# Designing a nanobody against an ester cyclase

The target is an ester cyclase from Actinomycetota: MSPEELRALVRRHIEAGFNLGDWTVCQETLADDYTAFYGADGEANVGRDEYVKACRFLRKSFPDVNITIEDLVVEGDKVVMRYTERGTLTGRGFLGIEPEGQAYAKPGTTVYRVADGRLAESWGVEDTLGWFRQLGKVPDLG

The starting nanobody, numbered sequentially like the target, is: QVQLVESGGGLVQAGGSLRLSCAASGSISKYYVAGWYRQAPGKQRELVAAIARFGFINYADSVKGRFTLSRDNAKNTVYLQMNSLKPEDTAVYYCNVQNDDEYWGQGTQVTVSS

All structures and binding effects here are computed, and none has been tested experimentally.

Round 1. With Asp100Glu, the binder likely ranks above the starting design. This CDR3 residue keeps its packing and salt bridge with target Arg56, and its backbone gains a hydrogen bond to target Arg92. Binder Tyr59 also gains a backbone hydrogen bond to target Lys137. The longer acid may let the loop settle more comfortably, and the variant becomes the running best.

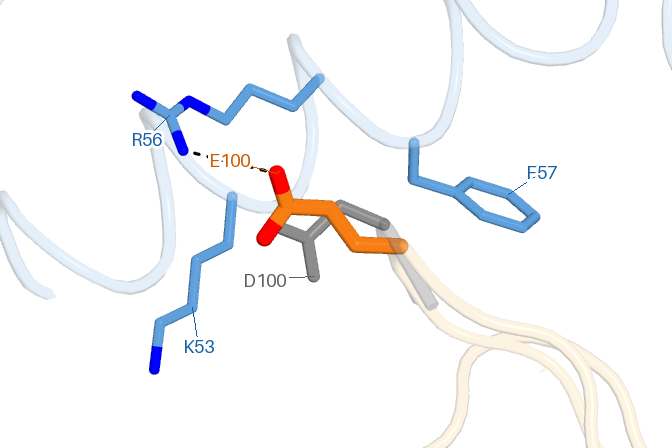
Asp100Glu, with the old side chain gray, the new one orange, and target Lys53, Arg56 and Phe57 blue. Only one of the repeated predictions is pictured each time, with dashes for its possible hydrogen bonds; the text follows the consensus of the predictions, so the two can differ.

Round 2. The predicted grip of the Ala52Trp, Tyr59Arg and Glu100Asn variant loosens sharply. Trp52 reaches more of the target's hydrophobic surface, and Arg59 pairs with target Asp140. Neutral Asn100, however, gives up the salt bridge to target Arg56 and the bond to Arg92, losses that may outweigh those gains.

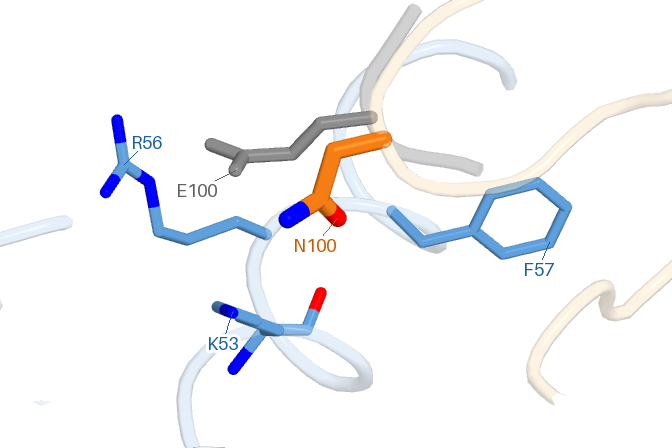
Glu100Asn beside target Lys53, Arg56 and Phe57.

Round 3. With Ala50Tyr, Ile51His and Tyr59Arg in the binder, modeled binding worsens. Tyr50 extends its contact from target Leu95 to Gly96, while His51 finds no stable partner. Arg59 trades the hydrogen bond to target Lys137 for a salt bridge with Asp140, and binder Arg53 loses its bridge to target Glu50.

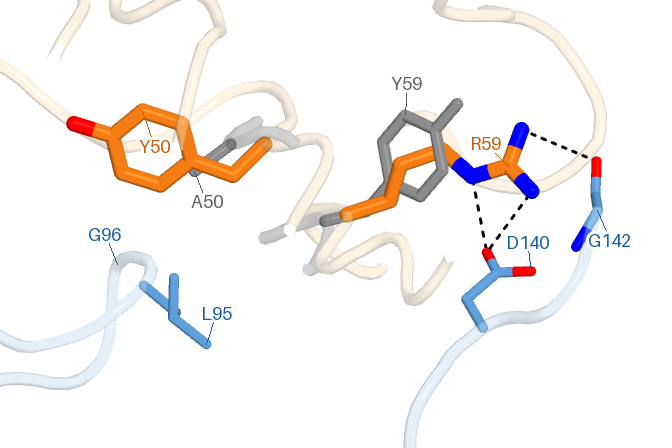
Tyr59Arg and Ala50Tyr with target Leu95, Gly96 and Asp140.

Round 4. Binding under Ala50Gln, Phe56Tyr and Asp101Glu is predicted to be badly impaired. Gln50 still meets target Leu95, but binder Val33 and Ala52 lose it, and Tyr56 exchanges target Pro139 for Lys137. Glu101 stays peripheral. Added polarity may suit this hydrophobic patch poorly.

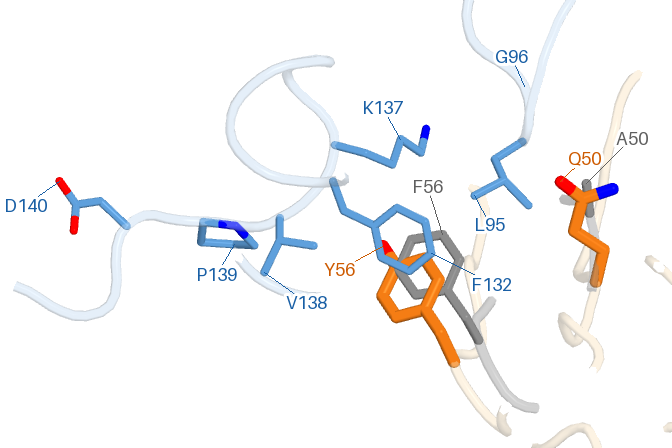
Phe56Tyr and Ala50Gln with target Leu95, Phe132, Lys137 and Pro139.

Round 5. The Phe54Leu, Ile57Phe and Glu102Gln variant is dropped, as it is expected to bind worse. Binder position 57 gains a backbone hydrogen bond with target Asp140, but Leu54 only grazes the target. Gln102 and binder Gln98 stop packing against target Arg92, and binder Ala50 leaves target Leu95.

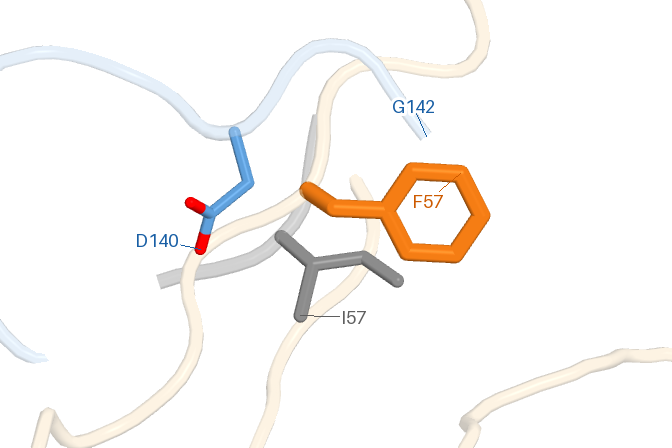
Ile57Phe near target Asp140 and Gly142.

Round 6. Incorporating Phe54Leu, Phe56Leu and Asp101Lys is predicted to reduce affinity greatly. Leu54 finds target Tyr38, but Leu56 swaps target Leu95 for Thr128, and the hydrogen bonds to target Lys137 vanish. Lys101 also brings a positive charge near target Arg92, which could be unfavorable.

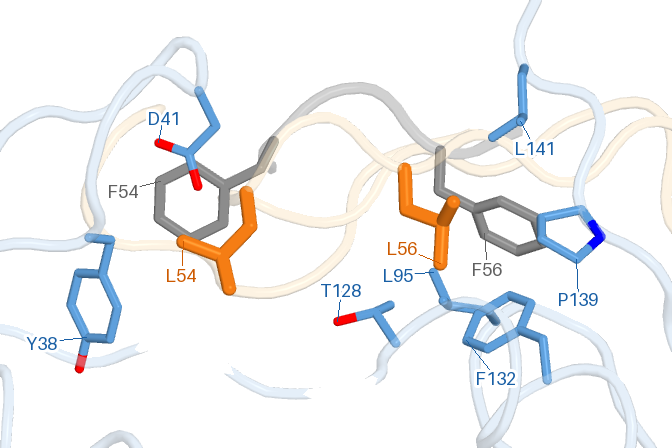
Phe56Leu and Phe54Leu with target Tyr38, Leu95, Thr128 and Phe132.

Round 7. With Glu102Ala, the binder likely ranks below the running best. Alanine loses the contact with target Arg92, and binder Tyr32 and Arg53 lose their polar links to target Glu50. This lone replacement suggests that position 102 benefits from a longer side chain.

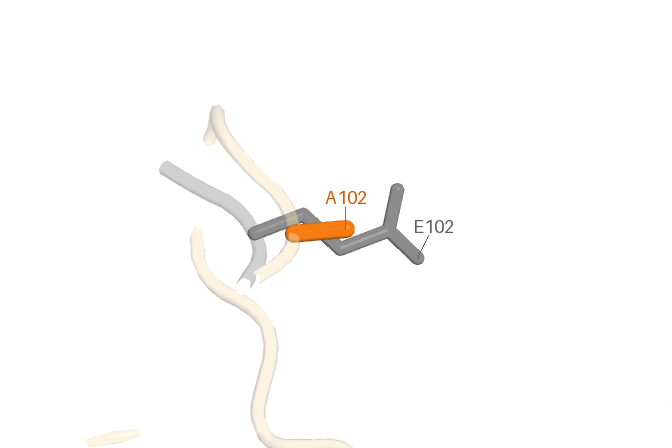
Glu102Ala, with the old binder laid onto the new pose.

Round 8. The computed grip of the Ile57Tyr, Asn58Asp and Glu100Tyr variant loosens drastically. It cannot be placed reliably on the target, so its contacts are unknown. The replacements remove the acid that pairs with target Arg56 and the amide that bonds to the backbone of target Leu95.

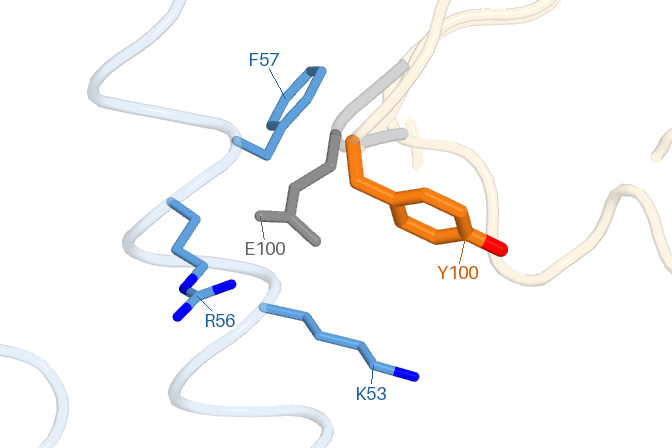
Glu100Tyr laid onto the earlier design's pose, near target Lys53, Arg56 and Phe57.

Round 9. With Asn58Asp alone in the binder, predicted binding is much worse. Asp58 gains a salt bridge with target Lys137 but loses the hydrogen bond to the backbone of target Leu95, from which binder Ala50 and Ala52 also disengage. Asparagine's side chain can donate a hydrogen bond and aspartate's cannot, which probably matters more here than charge pairing.

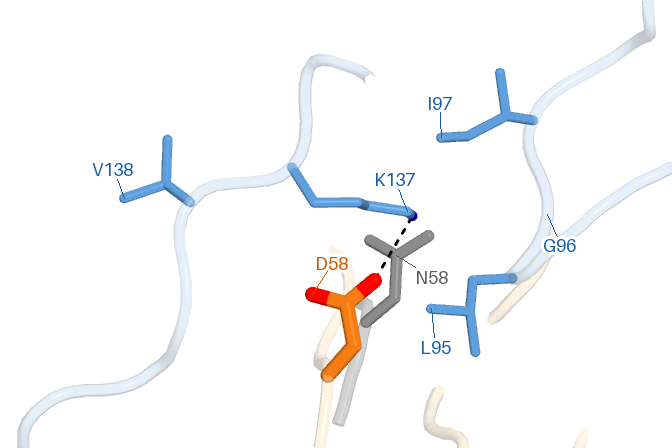
Asn58Asp among target Leu95, Gly96 and Lys137.

Round 10. Binding under Tyr32Phe, Asn99Asp and Glu102Gln is predicted to improve, and all three carry forward. Phe32 sheds tyrosine's hydrogen bonds but still lies against target Lys53, Ala54 and Phe57, suggesting that the hydroxyl is dispensable. Asp99 and Gln102 maintain the existing contacts with target Arg92. The contacts do not explain the gain.

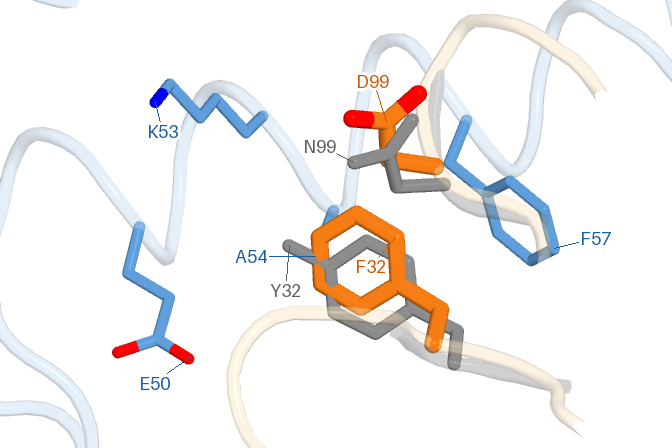
Tyr32Phe and Asn99Asp with target Glu50, Lys53, Ala54 and Phe57.

Round 11. The Phe32Ile, Val33Ala and Tyr59Arg variant is discarded, with far weaker modeled binding. Ile32 keeps the same neighbors, but Ala33 scarcely reaches target Phe57 and Leu95, and binder Phe56 loses Leu95 too. The salt bridge from Arg59 to target Asp140 apparently cannot make up for thinner hydrophobic packing.

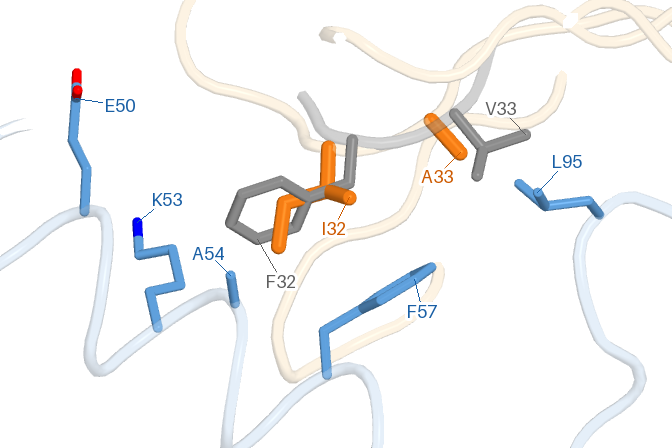
Phe32Ile and Val33Ala with target Ala54, Phe57 and Leu95.

Round 12. Incorporating Ala34Leu, Arg53Phe and Gln98Glu is expected to boost affinity, making this the running best. Phe53 trades a salt bridge with target Glu50 for packing against target Tyr38, and binder Phe54 gains target Phe132. Leu34 and Glu98 have little or no target contact. The added aromatic packing is a plausible cause, though no replacement is tested alone.

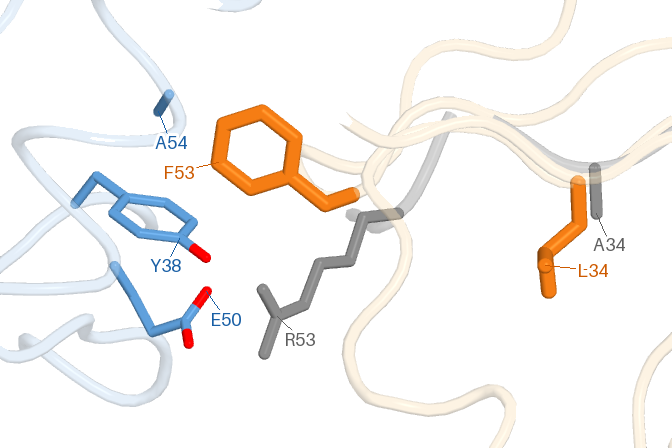
Arg53Phe and Ala34Leu with target Tyr38, Glu50 and Ala54.

Round 13. With Phe32Tyr, Phe53Arg and Glu100Asp, the binder likely ranks far below the running best. These reversions restore polar links to target Glu50 but remove the ring at 53 that rests on target Tyr38. Asp100 holds on to both target Arg56 and Arg92, so the lost aromatic contact may be the larger cost.

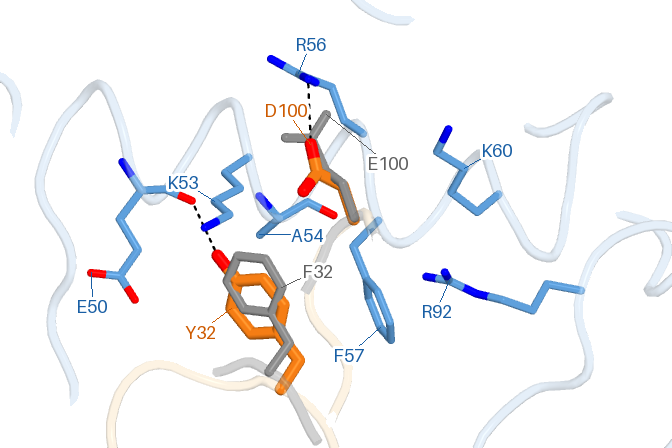
Glu100Asp and Phe32Tyr with target Glu50, Arg56, Phe57 and Arg92.

Round 14. The predicted grip of the Phe32Tyr, Ala50Phe and Ala52Ile variant loosens greatly. The binder shifts: Phe50 reaches target Phe132 and Lys137, Tyr32 leaves target Lys53, and both Ile52 and binder Asn58 lose their hold on target Leu95. Bulk in place of the alanines may push CDR2 out of position.

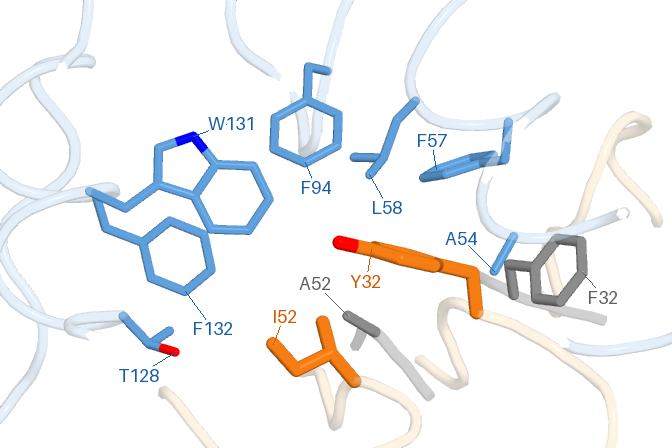
Phe32Tyr and Ala52Ile with target Ala54, Phe57, Phe94 and Phe132.

Round 15. With Ile51Trp, Tyr59Thr and Glu98Lys in the binder, computed binding worsens severely. No dependable pose emerges, leaving the cause unclear. Beforehand, Tyr59 rests against target Asp140, while Ile51 and Glu98 only brush the target.

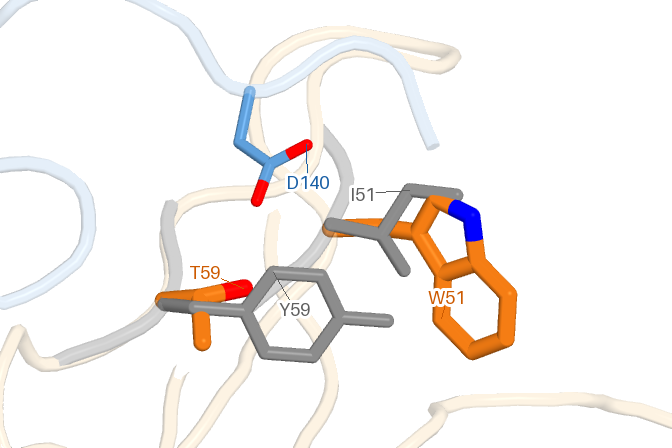
Tyr59Thr and Ile51Trp laid onto the earlier design's pose, with target Asp140.

Round 16. Binding under Phe53Leu, Ile57Leu and Tyr59Met is predicted to be impaired. Leu57, Met59 and binder Lys64 all engage target Asp140, yet Leu53 loses target Tyr38 and binder Ala50 loses target Leu95. Extra bonds to Asp140 again seem a poor exchange for hydrophobic contact.

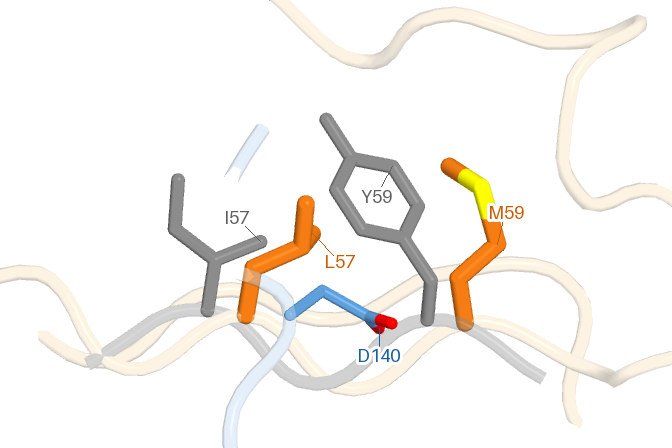
Ile57Leu and Tyr59Met beside target Asp140.

Round 17. The Glu98Asp variant is set aside, as it is expected to bind far worse. Asp98 gains packing against target Phe57 and a salt bridge with Arg92, and binder Asp99 pairs with target Lys53. Binder Phe54 loses target Tyr38, but the contacts hardly explain so large a decline.

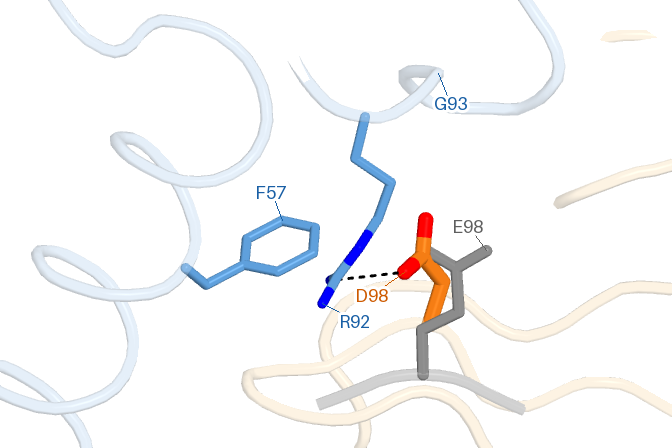
Glu98Asp near target Phe57, Arg92 and Gly93.

Round 18. Incorporating Phe32Val, Ala50Pro and Tyr59Gln is predicted to reduce affinity steeply. The pose is too uncertain to read. Valine removes the ring lying against target Phe57, and proline may distort the binder's backbone beside target Leu95.

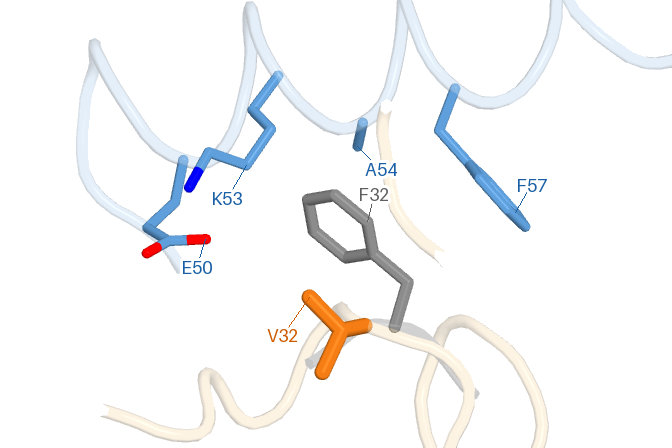
Phe32Val laid onto the earlier design's pose, near target Lys53, Ala54 and Phe57.

The best design overall comes from round 12 and is predicted to bind far better than the start, with a confidently modeled interface. It carries Tyr32Phe, Ala34Leu, Arg53Phe, Gln98Glu, Asn99Asp, Asp100Glu and Glu102Gln: QVQLVESGGGLVQAGGSLRLSCAASGSISKYFVLGWYRQAPGKQRELVAAIAFFGFINYADSVKGRFTLSRDNAKNTVYLQMNSLKPEDTAVYYCNVEDEDQYWGQGTQVTVSS

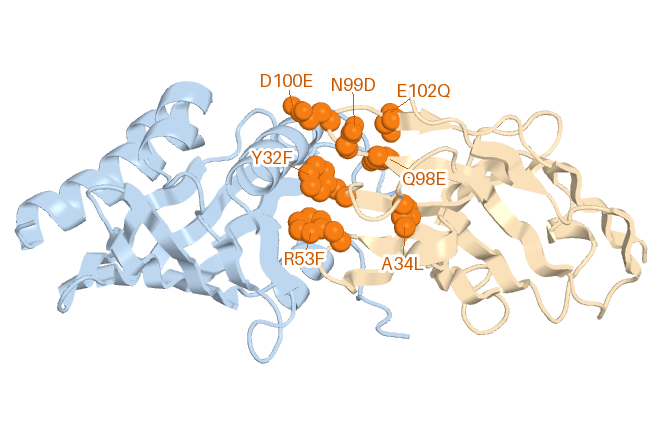
The final complex, with the target pale blue, the binder pale orange and the changed side chains as orange spheres.

Against this target, the predictions favor hydrophobic packing from CDR1 and CDR2. Binder Phe32 and Val33 cover target Phe57, while Val33, Phe56 and the small alanines at 50 and 52 surround target Leu95. Aromatic rings at binder positions 53 and 54 meet target Tyr38, with Phe54 also reaching target Thr128, Trp131 and Phe132.

The favored polar contacts are specific: binder Asn58 bonding to the backbone of target Leu95, and an acid at binder position 100, preferably glutamate, pairing with target Arg56. Target Arg92 is met by the CDR3 backbone and a long side chain at 102.

The predictions argue most directly against aspartate at binder positions 58 or 98 and alanine at 102, each tested alone. Combined replacements also suggest avoiding bulk at 50 and 52, smaller residues at 32 and 33, and giving up binder Tyr59 for a salt bridge with target Asp140.